Q: The target is a ParB/Sulfiredoxin domain-containing protein from Clostridiaceae, and the binder is a 65-residue minibinder.

Target: MNEMTFTVDEAIEFSKQGRIEEWVHLFLNSIGDNVPFSEGLKLEKRNWTGPLLISLDKLKRCCGPEDNMEYFNAPEEWEVEINKFRQLIRNGWEMPPLIAQHEGKELKVNDGNHRLEAMNREGIEKCWVIIWNTHCQDNINDFK

Starting design: SDLTPEEVLDRLKNGEGLSELAKQVKKQYKPTMKELIEDLKKLAEENGVSKRKLSEFIIILGAMN

The predicted pose of the binder on its target:
Amino acid sequence: MNEMTFTVDEAIEFSKQGRIEEWVHLFLNSIGDNVPFSEGLKLEKRNWTGPLLISLDKLKRCCGPEDNMEYFNAPEEWEVEINKFRQLIRNGWEMPPLIAQHEGKELKVNDGNHRLEAMNREGIEKCWVIIWNTHCQDNINDFK
Amino acid sequence: SDLTPEEVLDRLKNGEGLSELAKQVKKQYKPTMKELIEDLKKLAEENGVSKRKLSEFIIILGAMN
Repeated sequence: MNEMTFTVDEAIEFSKQGRIEEWVHLFLNSIGDNVPFSEGLKLEKRNWTGPLLISLDKLKRCCGPEDNMEYFNAPEEWEVEINKFRQLIRNGWEMPPLIAQHEGKELKVNDGNHRLEAMNREGIEKCWVIIWNTHCQDNINDFK
Repeated sequence: SDLTPEEVLDRLKNGEGLSELAKQVKKQYKPTMKELIEDLKKLAEENGVSKRKLSEFIIILGAMN
């Protein structure tokens, strides 16, 4: 497999072919470096939407140093990673889509929590997101 | 005090505190997360733990990266 770029344009092309799930697993098992998420996704059939351009304020971050954060990160390490991503963004990084679960009225970010925070701090308003769920959801259009 | 894969699975079966369980597992597992995941898949199949419950936990582990 020697042609993967892991860009938004590539993900869109896979989506047009009905192959977005394949793209996600290729990404997570390579430059996305998130094997646990890939393995968890394979355990049940999932419905996939996107990539879609989504306002950042519709995405729920689940990692960080804040009180009551679902998945705690140490403040010093968090800031180092965030600032690394901010520099990549400032340098014109062709960022892959984030991956989020549609659950109820929320889009919970599974992959890209550091990138989401970095984008917010840089004043970016929208990003590309691949969305999944396990059950039919009525309100996906509310995020478009 | 270290959780075995069997103890992790038992807590999954009982349902509460998946985020706290994931924190403990991430802190504790020095081999690789891959080894834990393979053990949990096998144990879940052997003990009738649903794929839904297992996937919820493993996805939480992935979100912590």

How does this design sit on the target?

A: Its third helix lies against the target's Val35, Pro36 and Glu39. Its fourth runs along the same target helix, out to Leu43, and also reaches the target's Trp132 and Tyr71. All structures and binding outcomes here are computed predictions, not measurements.

Q: In the first round, is binding gained or reduced by mutating the binder's glycine 62 to serine?

A: Reduced, the prediction says, so the starting design remains the running best. Both residues make a backbone hydrogen bond from the fourth helix to the target's Asn34. Serine adds contact with the target's Pro36 and Phe37, but binder Ile58 loses Pro36, suggesting that even a small side chain crowds this spot.

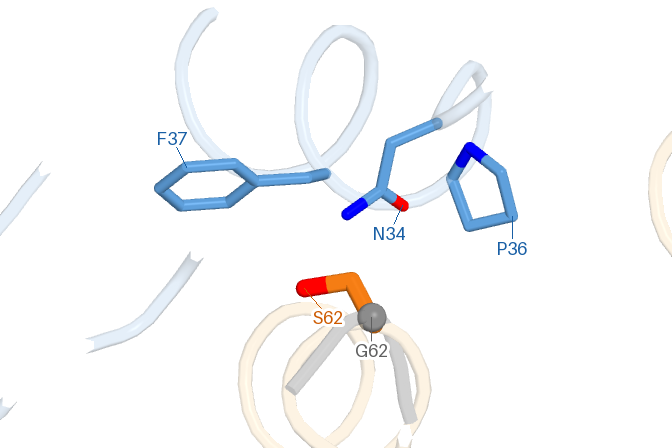
Glycine 62 to serine, with the old residue in gray, the new in orange, and the target's Asn34, Pro36 and Phe37 in blue. Dashes in these pictures mark polar contacts in a single prediction; some don't hold up in repeat predictions, and the text doesn't count them.

Q: Does binding rise after changing lysine 51 to aspartate?

A: Yes, predicted binding rises, and this becomes the running best. Either side chain, on the fourth helix, only grazes the target's Leu43 and Glu44, while binder Asn65 gains a backbone hydrogen bond to the target's His114. The local contacts don't explain the gain.

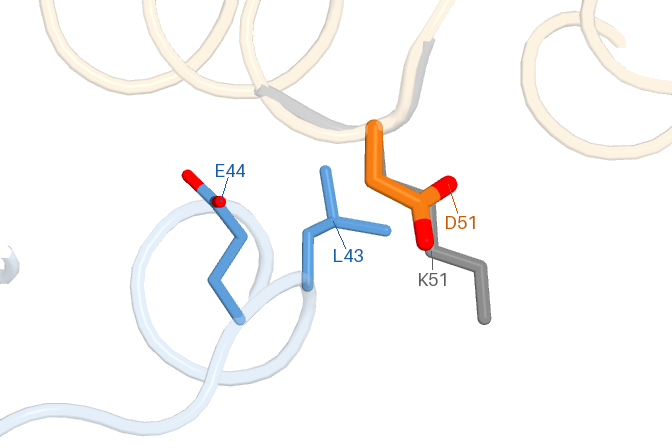
Lysine 51 to aspartate, beside the target's Leu43 and Glu44.

Q: How does isoleucine 59 to tyrosine compare with the running best?

A: It is expected to underperform badly and is dropped. Isoleucine, on the fourth helix, nestles against the target's Phe37, Gly40 and Trp132; tyrosine keeps only Trp132. The binder shifts, making new contacts elsewhere, but its Leu54 leaves the target's Leu43 and its Ser55 loses a hydrogen bond to the target's Arg46. The ring is probably too bulky for this hydrophobic patch.

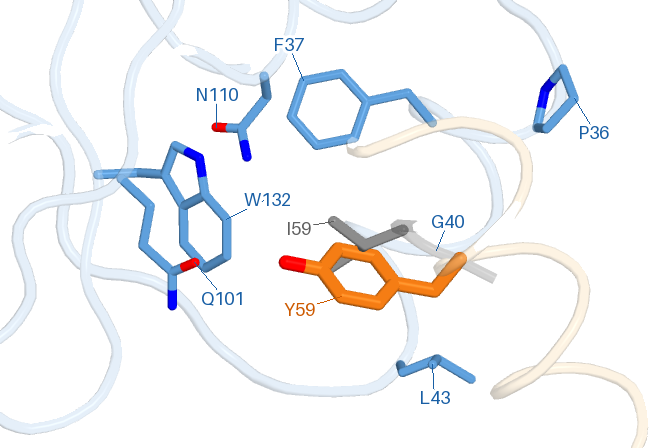
Isoleucine 59 to tyrosine, among target residues including Phe37, Gly40 and Trp132.

Q: Does isoleucine 58 to leucine make a weaker or stronger partner?

A: A much stronger one, as modelled, and it joins Asp51 in the running best. Leucine keeps the target's Glu39 and Gly40 but gives up Pro36. The binder's Ser55 and Asn65 gain hydrogen bonds to the target backbone at Gly40 and Asp33, respectively, though the bond to His114 goes. Moving the side chain's branch away from the backbone may let the fourth helix seat better.

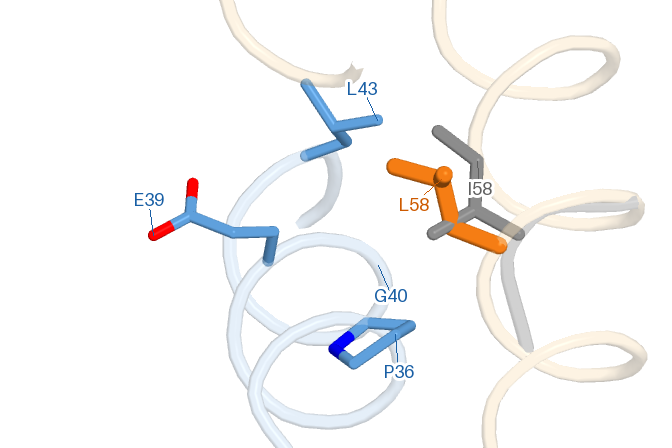
Isoleucine 58 to leucine, with the target's Pro36, Glu39, Gly40 and Leu43.

Q: Does binding survive leucine 54 to tryptophan intact?

A: No, predicted binding weakens sharply, so leucine stays. Both residues reach from the fourth helix to the target's Leu43. With tryptophan, however, binder Lys34 leaves the target's Val35, and binder Lys41 loses its salt bridge to the target's Glu39. The large ring may lever the third helix away.

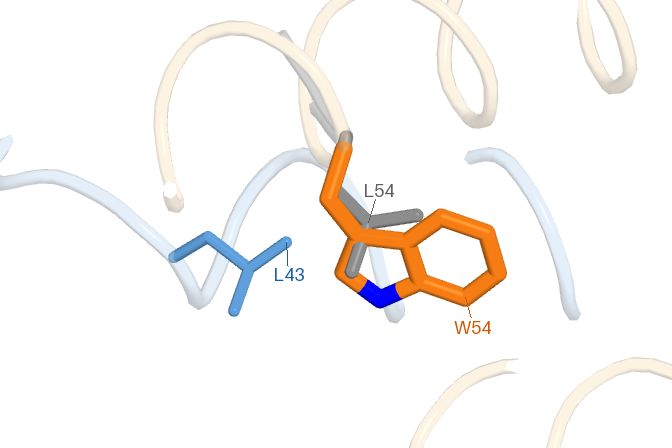
Leucine 54 to tryptophan, next to the target's Leu43.

Q: Is binding gained or reduced with alanine 63 to arginine?

A: Neither; computed binding is about unchanged, and alanine stays. Alanine, on the fourth helix, rests on the target's Tyr71. Arginine also reaches the target's Cys62, Lys108 and Asn110, and hydrogen bonds to its Gln101 and Val109 backbone. Repulsion from Lys108 and the cost of ordering a long side chain may offset these additions.

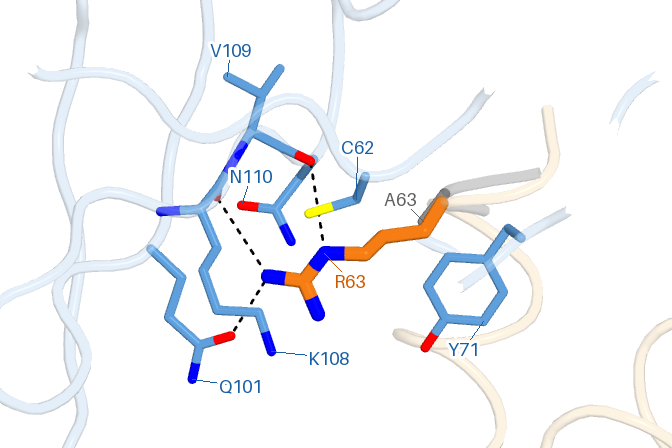
Alanine 63 to arginine, with the target's Cys62, Tyr71, Gln101, Lys108, Val109 and Asn110.

Q: Does binding rise after isoleucine 60 to valine?

A: No, it stays roughly flat in the prediction, and isoleucine is kept. Both lean from the fourth helix onto the target's Tyr71, so the extra carbon of isoleucine seems dispensable.

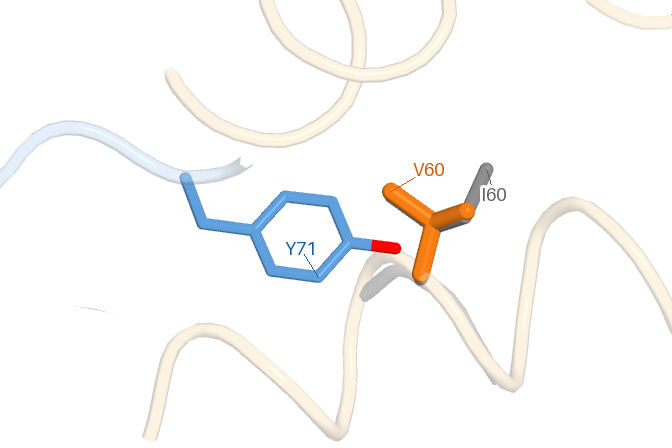
Isoleucine 60 to valine, beside the target's Tyr71.

Q: How does isoleucine 37 to serine fare against the running best?

A: It is predicted to fall far short and is discarded. Isoleucine, on the third helix, covers the target's Pro36 and Glu39, whereas serine reaches only Glu39. A small polar group is probably a poor substitute for hydrocarbon against the proline ring.

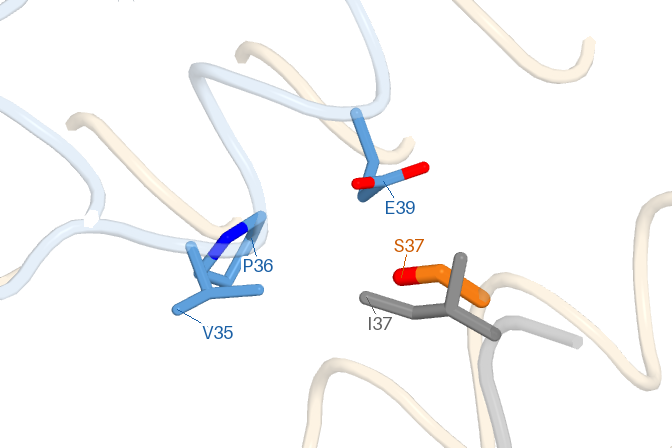
Isoleucine 37 to serine, with the target's Val35, Pro36 and Glu39.

Q: Is the leucine 58 to valine variant a weaker or stronger partner?

A: Much weaker, by the computation, so leucine stays. Valine keeps the target's Glu39 and Gly40 and touches Pro36, as isoleucine does. Binder Ser55 trades its hydrogen bond with the target's Gly40 backbone for one with Glu44, and binder Ser19 and Asp51 lose the target's Tyr71 and Leu43, respectively. Valine and isoleucine both branch next to the backbone, a shape that seems to suit this site less well.

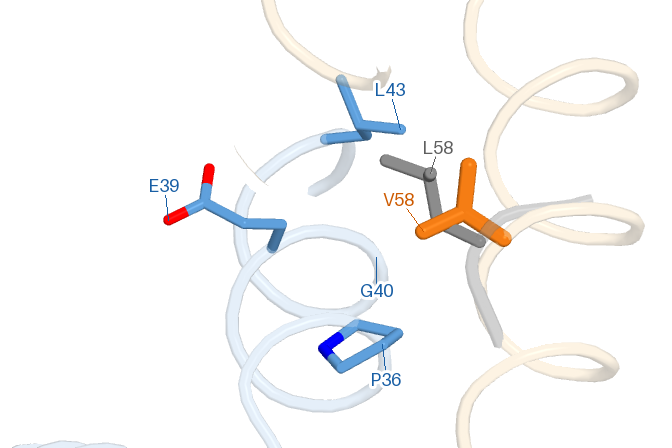
Leucine 58 to valine, with the target's Pro36, Glu39, Gly40 and Leu43.

Q: Does binding come through isoleucine 59 to asparagine intact?

A: No, it is predicted to weaken, and isoleucine remains. Asparagine holds the target's Phe37 but loses Gly40 and Trp132, and binder Ser19 leaves the target's Tyr71. Together with the tyrosine round, this suggests the patch needs a side chain both nonpolar and moderate in size.

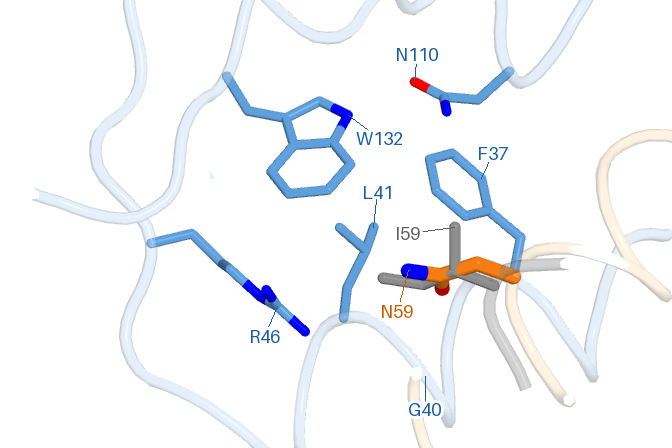
Isoleucine 59 to asparagine, among target residues including Phe37, Gly40 and Trp132.

Q: Is binding gained or reduced with alanine 63 to glycine?

A: Neither; modelled binding hardly moves, so alanine is retained. Glycine only brushes the target's Tyr71 and nearby residues, and binder Ser19 loses that ring. Since arginine is also neutral, this side chain probably contributes little overall.

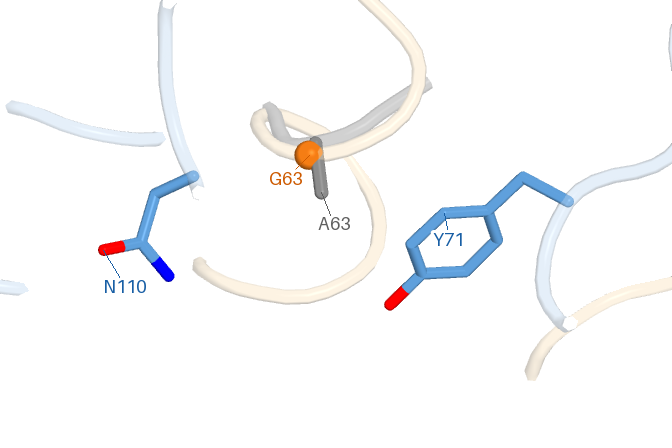
Alanine 63 to glycine, near the target's Tyr71 and Asn110.

Q: Does arginine 52 to glutamate raise binding?

A: No, predicted binding stays about level, and arginine stays. On the fourth helix, arginine lies against the target's Glu44, which glutamate scarcely reaches. Reversing a charge beside an acid might seem costly, but this contact appears to matter little.

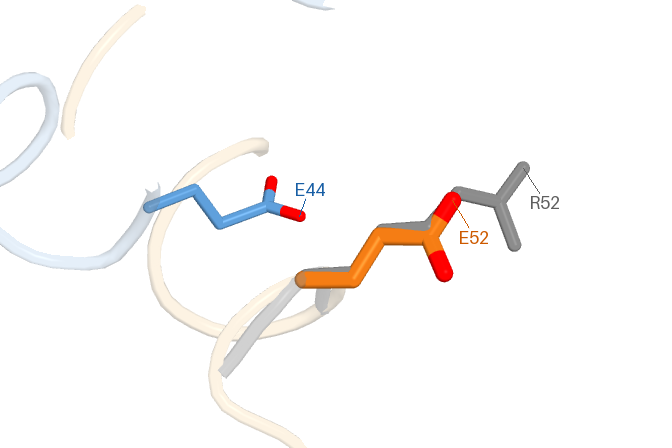
Arginine 52 to glutamate, beside the target's Glu44.

Q: How does asparagine 65 to aspartate compare with the running best?

A: It is expected to roughly match it and is not carried forward. Asparagine, in the binder's terminal loop, touches the target's Asn34 and hydrogen bonds to its Asp33 backbone. Aspartate instead bonds through its own backbone to the target's His114, perhaps an even exchange.

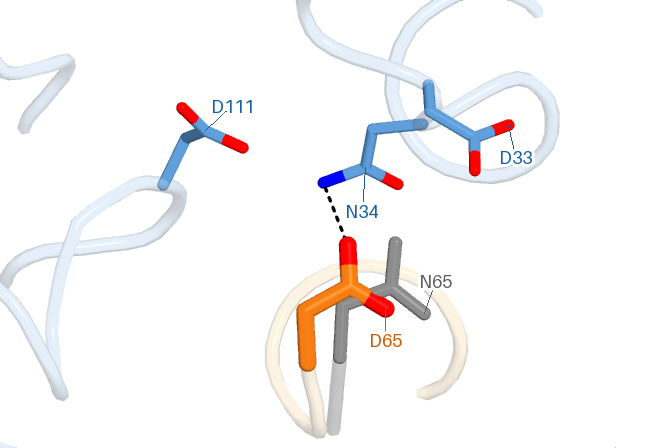
Asparagine 65 to aspartate, with the target's Asp33, Asn34 and Asp111.

Q: Does asparagine 65 to glutamine give a weaker or stronger partner?

A: Apparently neither, as modelled, so asparagine remains. The longer amide leaves the target's Asp33 and Asn34 to hydrogen bond with its Asp111, while binder Ser19 loses the target's Tyr71. The chain end seems able to switch partners cheaply.

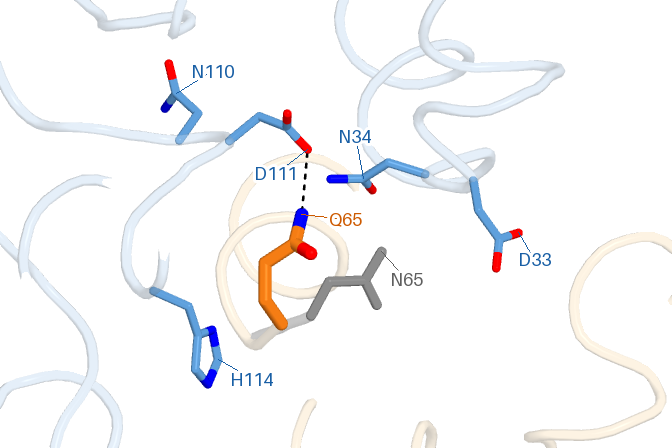
Asparagine 65 to glutamine, among target residues including Asp33, Asn34 and Asp111.

Q: Does binding survive isoleucine 60 to alanine intact?

A: No, computed binding weakens, and the mutation is dropped. Alanine still touches the target's Tyr71, so no lost partner explains it. Given that valine is tolerated, a lone methyl may simply cover too little of the ring.

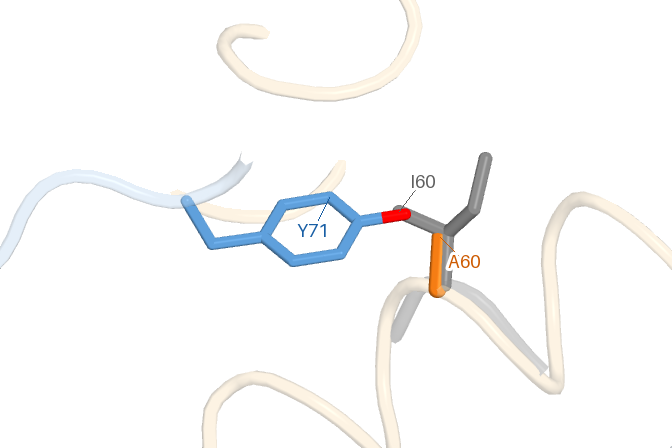
Isoleucine 60 to alanine, next to the target's Tyr71.

Q: Is binding gained or reduced with lysine 41 to tyrosine?

A: Neither; the prediction is much the same, and lysine stays. Its salt bridge from the third helix to the target's Glu39 gives way to a hydrogen bond, plus packing against Glu39 and Leu43. Binder Glu38 also no longer sits close to the like-charged Glu39. These changes may compensate for the lost charge pair.

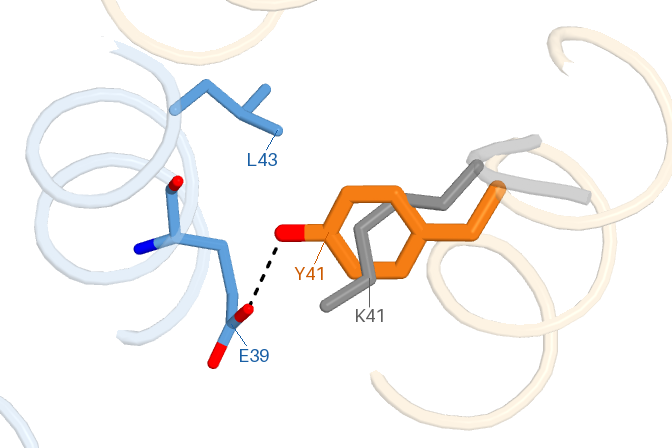
Lysine 41 to tyrosine, with the target's Glu39 and Leu43.

Q: Does binding rise after asparagine 65 to glutamate?

A: No, it is predicted to stay about flat, leaving the running best in place. Glutamate gives up the target's Asp33 and Asn34 and merely skims its Cys63, Asn73 and His114. That suggests the terminal residue's contacts are optional.

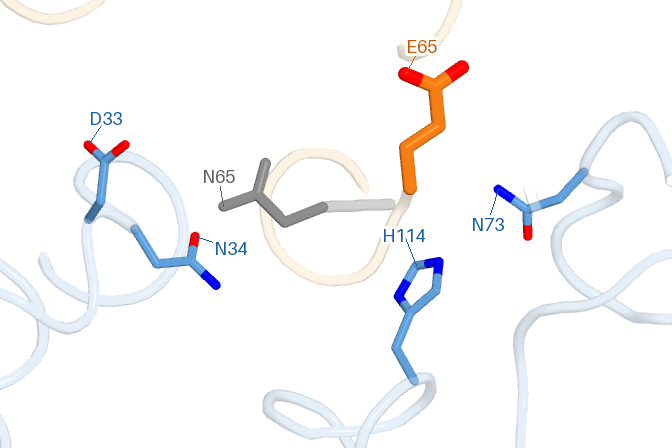
Asparagine 65 to glutamate, with the target's Asp33, Asn34, Asn73 and His114.

Q: How does aspartate 2 to asparagine measure up to the running best?

A: It comes out about equal in the prediction and is not kept. Neither residue, in the binder's opening loop, makes lasting contact with the target, which probably explains why removing the charge matters so little.

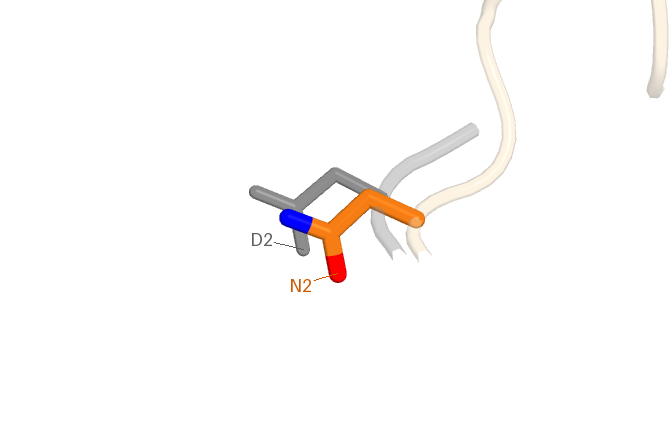
Aspartate 2 to asparagine, with no target residue near enough to be drawn.

Q: Which design is best overall?

A: The one carrying lysine 51 to aspartate and isoleucine 58 to leucine. It is predicted to bind far better than the start, with a confidently modelled interface.

Final design: SDLTPEEVLDRLKNGEGLSELAKQVKKQYKPTMKELIEDLKKLAEENGVSDRKLSEFLIILGAMN

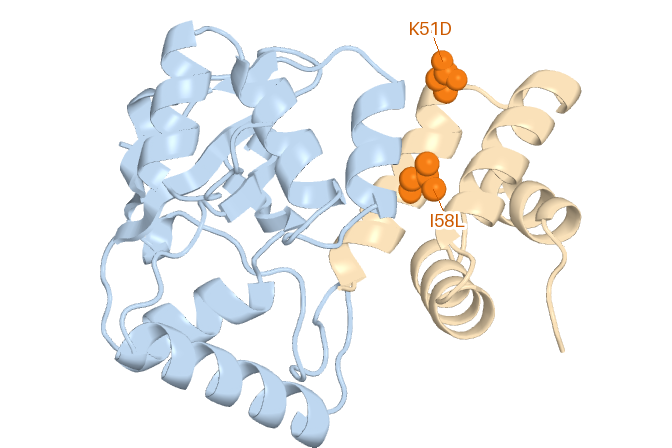
The whole final complex, with the target in pale blue, the binder in pale orange, and the mutated side chains, Asp51 and Leu58, as orange spheres.

Q: What does this target want from a binder?

A: The predictions favor closely fitted aliphatic side chains along the target helix from Pro36 to Leu43. On the binder, that means Ile37 over the target's Pro36, Leu54 on its Leu43, Leu58 against its Glu39 and Gly40, and Ile59 at its Phe37 and Trp132. Binder position 60 does well with isoleucine or valine against the target's Tyr71. Glycine is favored over serine at binder position 62, and aspartate over lysine at 51, the latter for unclear reasons.

On the binder, they argue against bulky rings at 54 and 59, small polar replacements at 37 and 59, branching next to the backbone at 58, and trimming 60 to alanine. Positions 2, 41, 52, 63 and 65 tolerate the mutations tried without gaining from them. Shape in the middle of the interface appears to count for more than added contacts at its edge.